Editing a nanobody against Cas2

The target is the bacterial CRISPR-associated protein Cas2: MKQAIWLSYDLGVRGDYEGLYAWLDKHQAKECGDNIAHFIYDYTDSLRDDLKADLAQAVQLDKRSRLYVIYQNSDTQTIKGTFLFGGRKASPWLGFADATEEQTDDGA

The starting nanobody, numbered sequentially rather than by an antibody scheme, is: QLQLVESGGGLVQAGGSMRLSCAASGSFDAIFSGWHRQAPGKQRELVAAIILDNIFDDDSVKGRFTISRDNTKNTVYLQMNSLKVEDTAVYYCARLDQPGGEEAYWGQGTQVTVSS

This is the structural model for those sequences.
């Protein structure tokens, strides 16, 4: 089965970008912005599970690795997304608006 | 329920500029915020997005369109410059607000018409 995807990646400063870029090149991925690649991925049963297994084999990943996939369902034209590795980080600006006042309400 | 309201569309001359806005009715914590467009007889296509703080822009709009967000207003913008007749479409905002969210929320769309 074939699916057009956008892969957003952040492997950190010391991440295996050589492995990731080789994998992307092998899939004829197109650069589409800052750390975003677009290509058609061929999978068997589960897009997410196949991508996770494929990338884990091809790229040296660690606890700092973040790989997020976006795709458009061709039947419903809905946008779907999921983390392959890692998760959401706290926003770096969180709490800055309150820096000049005493505040205790900031979330993490 | 998160609701998305697009505004800013309309009629504009080729070479002109326009800014679209997509305001969310609830809390804003989107992993994906994107603008799609659908021209008559064509498939809906993603033209610009913010994905995990990374910016995507399609080649057809690169250098002309700029996506941005204002988290304090729960709003995502699309600044469109140097508009061309082929940019004529209904523009849809889409957002995924949950970690690992399965489907995006969509706005109802705003028409952009570029006349020669």
């Amino acid at each position: 089965m074939k699916q057009a995807i956008w892969l957003s990646y952040d492997l950190g400063v010391r991440g295996d970008y050589e492995g990731l870029y080789a994998w992307l090149d092998k899939h004829q991925a197109k650069e589409c912005g800052d750390n975003i690649a677009h290509f058609i991925y061929d999978y068997t049963d589960s897009l997410r599970d196949d991508l996770k297994a494929d990338l884990a084999q091809a790229v040296q990943l660690d606890k700092r690795s973040r790989l997020y996939v976006i795709y458009q369902n061709s039947d419903t034209q809905t946008i779907k997304g999921t983390f392959l590795f890692g998760g959401r980080k706290a926003s770096p600006w969180l709490g800055f608006a309150d820096a000049t006042e005493e505040q205790t309400d900031d979330g993490a | 329920q998160l609701q998305l309201v697009e505004s800013g569309g309309g009629l504009v001359q080729a070479g002109g500029s326009m800014r679209l806005s997509c305001a969310a009715s609830g809390s804003f914590d989107a992993i994906f915020s994107g603008w799609h467009r659908q021209a008559p007889g064509k498939q809906r296509e993603l033209v610009a997005a913010i994905i995990l703080d990374n910016i995507f822009d399609d080649d057809s709009v690169k250098g002309r369109f700029t996506i941005s967000r204002d988290n304090t207003k729960n709003t995502v913008y699309l600044q469109m410059n140097s508009l061309k007749v082929e940019d004529t479409a209904v523009y849809y905002c889409a957002r995924l607000d949950q970690p690992g969210g399965e489907e995006a929320y969509w706005g109802q769309g705003t028409q952009v018409t570029v006349s020669s």

All structures and binding effects here are computed, not measured, and may be mistaken.

Could you tell me whether Leu52Ile, in the binder's CDR2, improves affinity? No, predicted affinity is steady. Both isomers rest against the target's Tyr68 and Phe83, so these aromatic rings seem to accept either branching pattern. The starting design remains the current lead.

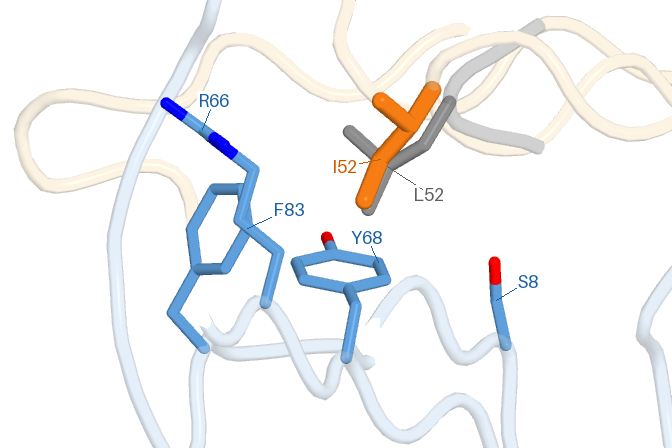
Leu52Ile, with the old side chain gray, the new one orange, and target residues Ser8, Arg66, Tyr68 and Phe83 blue. In every panel, a dashed line is a polar contact in that particular model; the discussion ignores those that don't recur across predictions.

What does Phe32Val, in CDR1, do to binding? It greatly weakens predicted binding. The phenylalanine ring lies against target Ile70 and Ile79, and the variant cannot be placed reliably. Valine is probably too short to cover this hydrophobic patch.

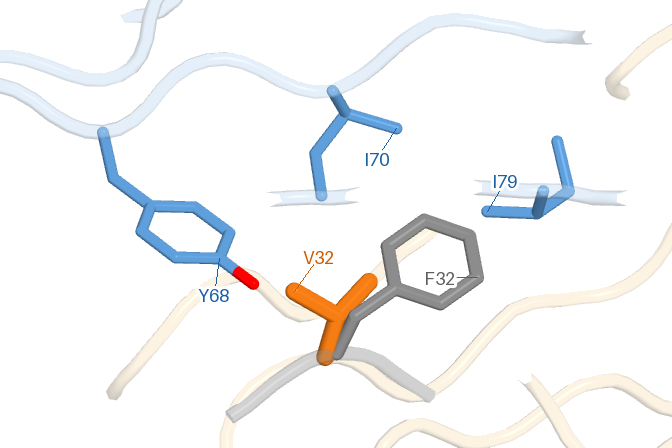
Phe32Val overlaid on the earlier pose, beside target Tyr68, Ile70 and Ile79.

Will the target be bound less tightly after Asn54Arg, in CDR2? Yes, far less tightly in the prediction. Asparagine hydrogen-bonds to target Ser8 and fits against Asp34, Asn35 and Ile36. With arginine no convincing complex forms, suggesting that the site suits a compact polar group.

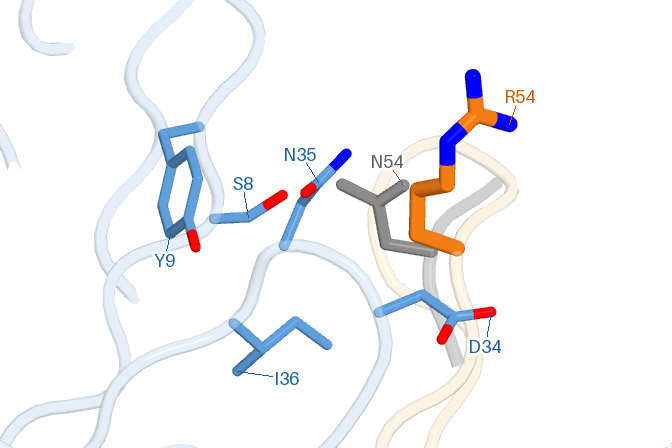
Asn54Arg overlaid on the earlier pose, near target Ser8, Asp34, Asn35 and Ile36.

What's the verdict on Glu102Lys, in CDR3? Unfavourable, with much weaker binding expected. The glutamate only grazes target Ile79, Lys80 and Gly81, yet lysine leaves the binding mode uncertain. Repulsion from Lys80 is a possible cause.

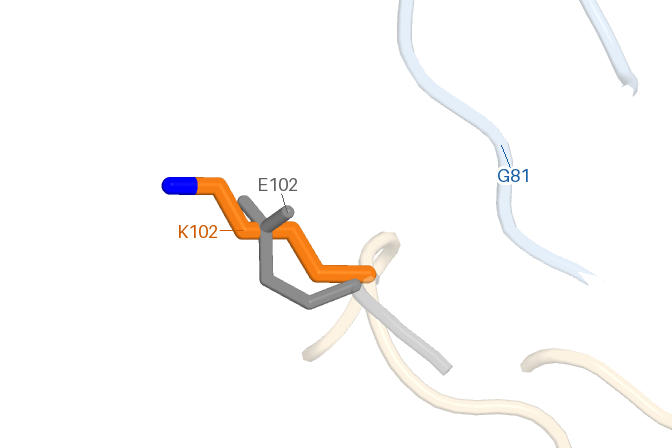
Glu102Lys overlaid on the earlier pose, near target Gly81.

Does Ala30Ile, in CDR1, improve affinity? No, predicted affinity drops sharply. Alanine just brushes target Arg88, and the variant finds no dependable pose. So light a contact does not explain the loss, though a branched side chain might disturb the binder's loop.

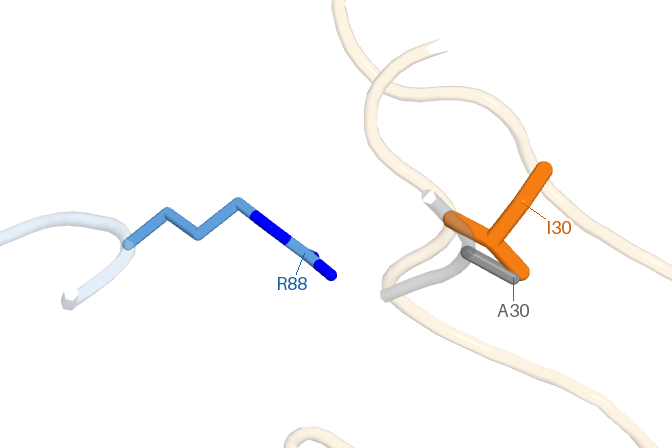
Ala30Ile overlaid on the earlier pose, beside target Arg88.

What does Asp29Trp, next door, do to binding? It weakens modelled binding. Aspartate lies against target Arg88, forming a salt bridge and a hydrogen bond from its own backbone. Tryptophan cannot supply that charge pairing, which may be why the variant's placement is unsettled.

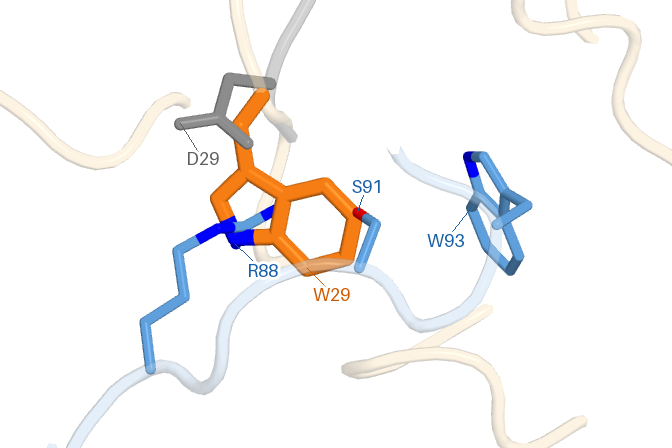
Asp29Trp overlaid on the earlier pose, with target Arg88, Ser91 and Trp93.

Will the target be held less tightly after Leu96Ile, in CDR3? No, it is predicted to be held far more tightly. Leucine only skims the target, whereas isoleucine settles against its Lys80. Binder Glu102 also gains a backbone-to-backbone hydrogen bond with target Gly81, plus packing and a hydrogen bond with Thr82, although binder Asp29 loses its backbone bond to target Arg88. Branching nearer the backbone favours an extended chain, which may align CDR3 with this target strand. This variant becomes the current lead.

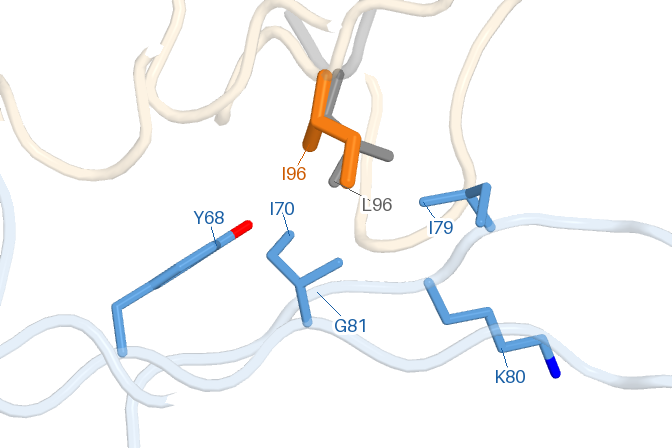
Leu96Ile among target Tyr68, Ile70, Ile79, Lys80 and Gly81.

What's the verdict on Ile31Leu, in CDR1? Neutral, with computed binding about the same. Either side chain meets target Tyr68 and Phe83, and the loss of a contact between binder Leu52 and target Ser8 has little apparent cost. The current lead keeps Ile31.

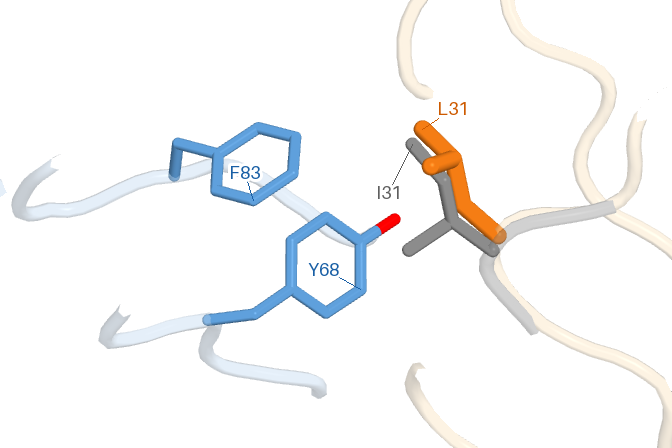
Ile31Leu beside target Tyr68 and Phe83.

Can you say whether Glu103Tyr, in CDR3, improves affinity? No, expected affinity falls steeply. Glutamate lies along target Thr78 and Lys80, while tyrosine yields no trustworthy complex. A bulky neutral ring may be a poor substitute for an acid beside that lysine.

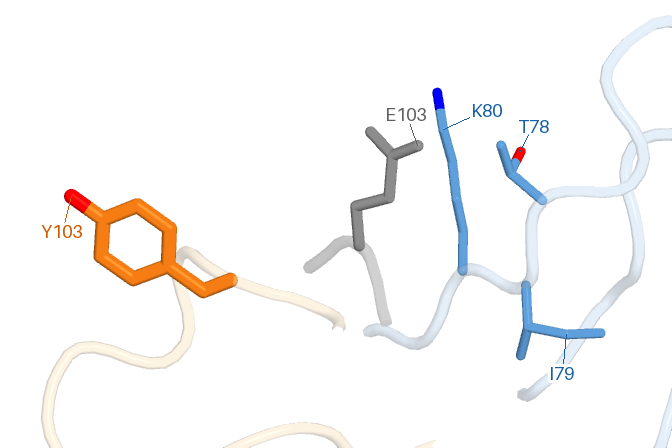
Glu103Tyr overlaid on the earlier pose, with target Thr78, Ile79 and Lys80.

What does Glu103Asp do to binding? Nothing notable; predicted binding holds steady. The shorter acid trades packing against target Thr78 and Lys80 for a salt bridge with Lys80. Together with the previous step, this suggests that charge matters more here than exact length. Glu103 stays in the current lead.

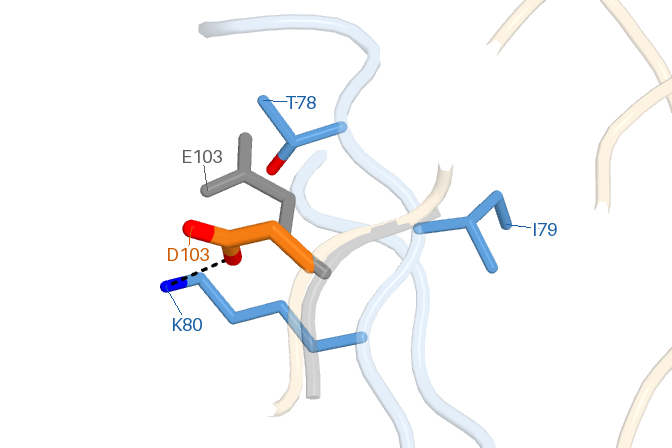
Glu103Asp beside target Thr78, Ile79 and Lys80.

Will the target be bound less tightly after Phe56Leu, in CDR2? No, more tightly, according to the prediction. Leucine preserves the contacts with target Trp6 and Cys32 and adds Ile36. A smaller, more flexible hydrophobic group apparently fits here better than a flat ring. The edit joins the current lead.

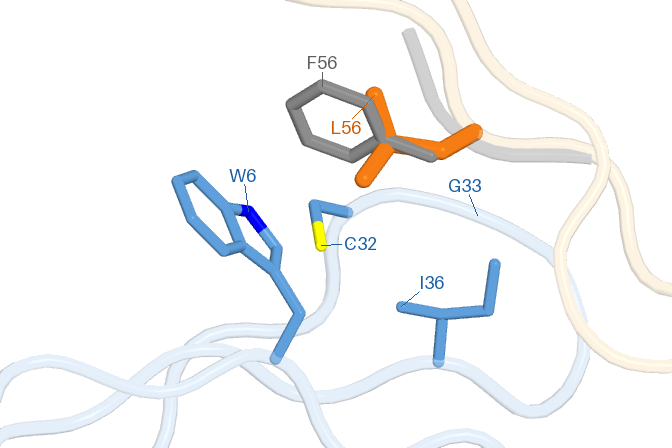
Phe56Leu among target Trp6, Cys32, Gly33 and Ile36.

What's the verdict on Asn54Arg in this new background? Unfavourable, with weaker predicted binding. Asparagine now hydrogen-bonds to target Ser8 and the backbones of Tyr9 and Asn35. Arginine instead forms a salt bridge with target Asp10 and bonds to the backbone of Asp34, but comes close to the like-charged Arg66. Binder Ile51 and Leu52 also lose their hold on target Ser8. These costs seem to outweigh the gains, even with new backbone hydrogen bonds elsewhere.

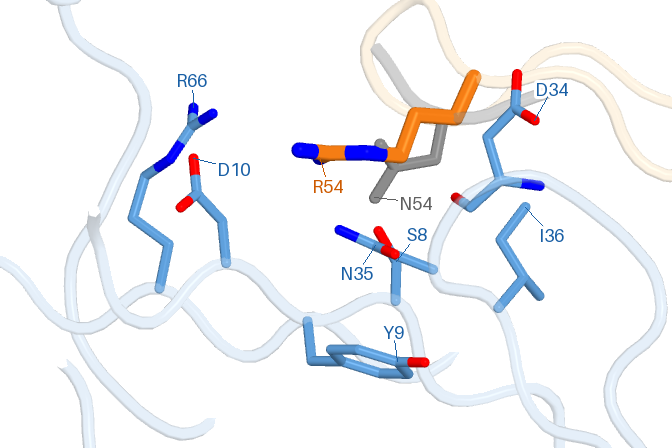
Asn54Arg with target Ser8, Tyr9, Asp10, Asp34, Asn35 and Arg66.

Does Gly101Asn, in CDR3, improve affinity? No, modelled affinity hardly moves. The glycine backbone hydrogen-bonds with target Gly81 and Thr82, whereas asparagine makes no lasting contact. The contacts do not explain why this costs so little.

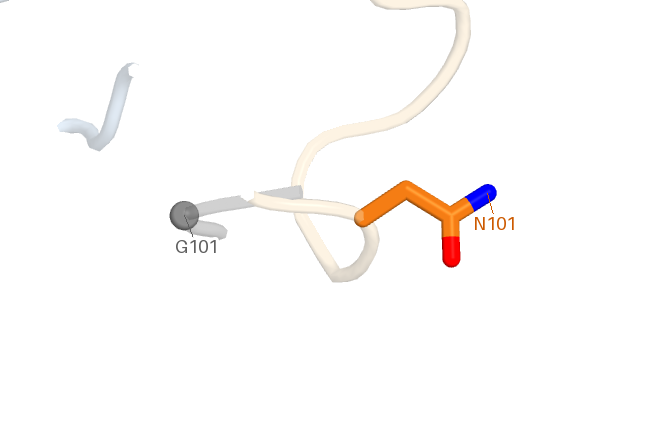
Gly101Asn, with the old binder overlaid on the new pose and no target residue near enough to draw.

What does Gly101Leu do to binding? Very little, by the prediction. Leucine gives up glycine's hydrogen bonds and leans on target Thr82. The position appears to tolerate both polar and hydrophobic replacements, and the current lead retains glycine.

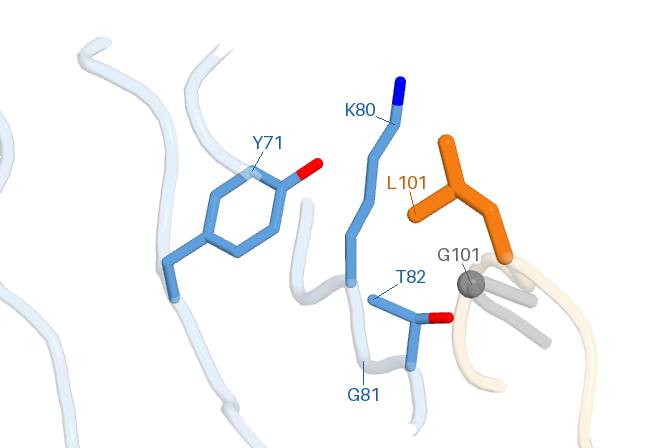
Gly101Leu near target Tyr71, Lys80, Gly81 and Thr82.

Will the target be held less tightly after Ile55Trp, in CDR2? Yes, a looser hold is expected. Both side chains make only glancing contact with target Cys32, Gly33, Asp34 and Ile36, so the interface offers no clear reason. The large ring might disturb the binder's own loop.

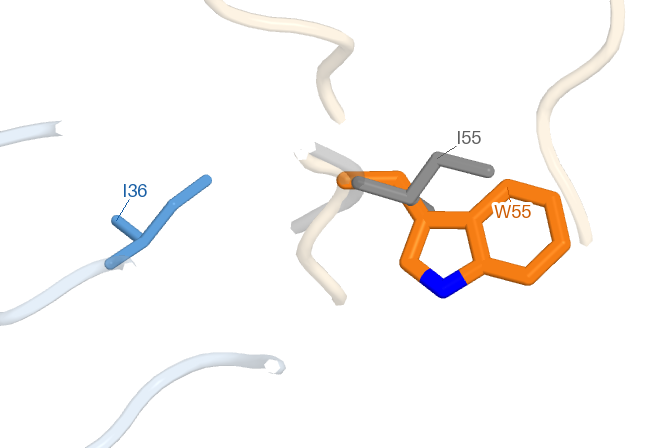
Ile55Trp near target Ile36.

What's the verdict on Pro99Asp, in CDR3? Favourable: predicted binding improves. Proline rests against target Phe83, while aspartate forms a salt bridge with target Arg88. Pairing with this positive loop residue seems worth more than the lost packing, and removing proline may also free the backbone. The edit is carried into the current lead.

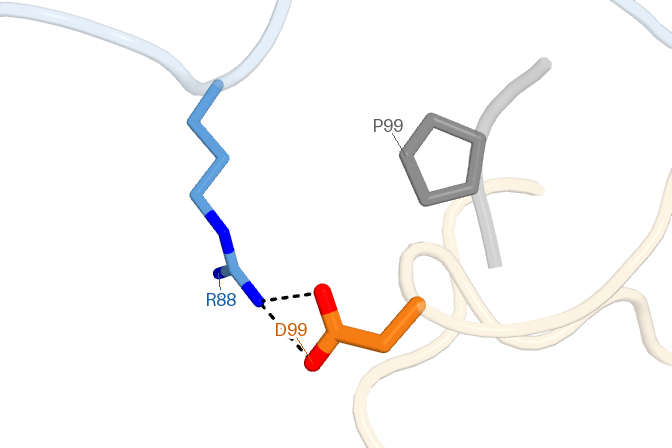
Pro99Asp beside target Arg88, with the old binder overlaid on the new pose.

Could you tell me whether Gln98Tyr, also in CDR3, improves affinity? No, computed affinity is about level. Tyrosine maintains glutamine's contact with target Arg88, adds Phe83 and hydrogen-bonds to Arg66. The extra contacts bring no evident benefit, so the binder keeps Gln98.

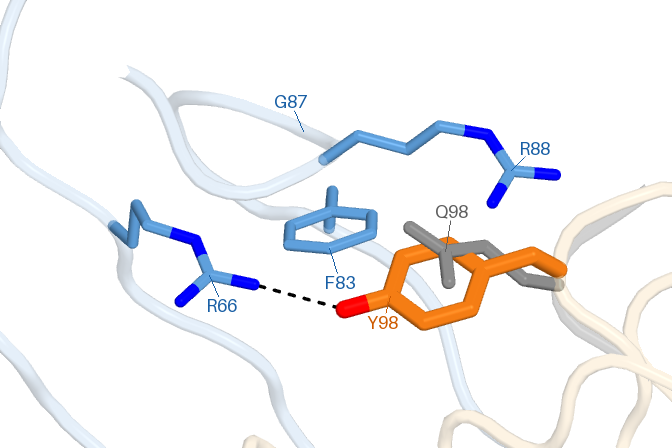
Gln98Tyr among target Arg66, Phe83, Gly87 and Arg88.

What does Leu56His do to binding? It severely weakens predicted binding. Histidine still touches target Trp6, Cys32 and Ile36 and even bonds to the Cys32 backbone, while binder Leu52 loses contact with target Tyr9. Burying a polar ring in this hydrophobic patch probably costs more than the hydrogen bond repays.

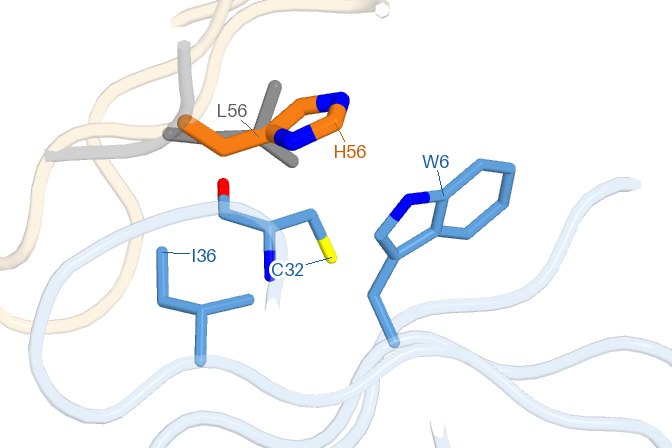
Leu56His beside target Trp6, Cys32 and Ile36.

The best design of the series carries Phe56Leu/Leu96Ile/Pro99Asp, has a confidently modelled interface, and is predicted to bind far better than the start: QLQLVESGGGLVQAGGSMRLSCAASGSFDAIFSGWHRQAPGKQRELVAAIILDNILDDDSVKGRFTISRDNTKNTVYLQMNSLKVEDTAVYYCARIDQDGGEEAYWGQGTQVTVSS

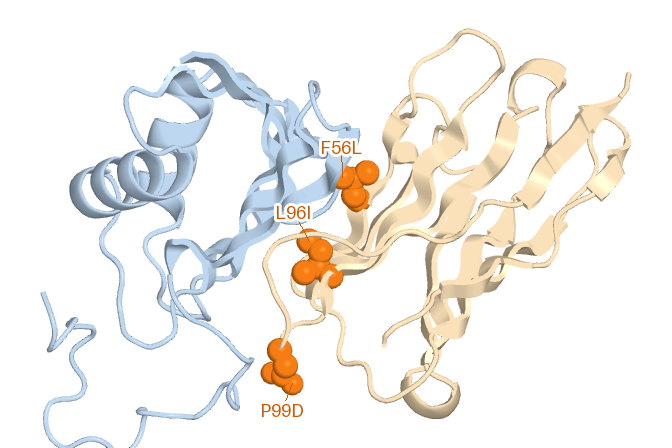
The whole final complex, with the target pale blue, the binder pale orange, and side chains that differ from the start as orange spheres.

The predictions favour a binder that covers the target's strands with well-fitted hydrophobic side chains. Binder Phe32 supplies a large ring for target Ile70 and Ile79, and either leucine or isoleucine serves at binder positions 31 and 52, against target Tyr68 and Phe83. At binder position 56, facing target Trp6, Cys32 and Ile36, leucine is preferred. Isoleucine is strongly favoured at 96, probably because it helps CDR3 pair its backbone with the target strand running from Ile79 to Thr82.

Around this core, the favoured polar residues are a compact Asn54 for target Ser8, aspartates at binder positions 29 and 99 for target Arg88, Glu102 for target Gly81 and Thr82, and either acid at 103, near target Lys80. Binder positions 98 and 101 tolerate the replacements tried. The predictions argue against shrinking the binder's Phe32, burying histidine at 56, placing a positive charge at 54 or 102, and adding bulk at 29, 30, 55 or 103.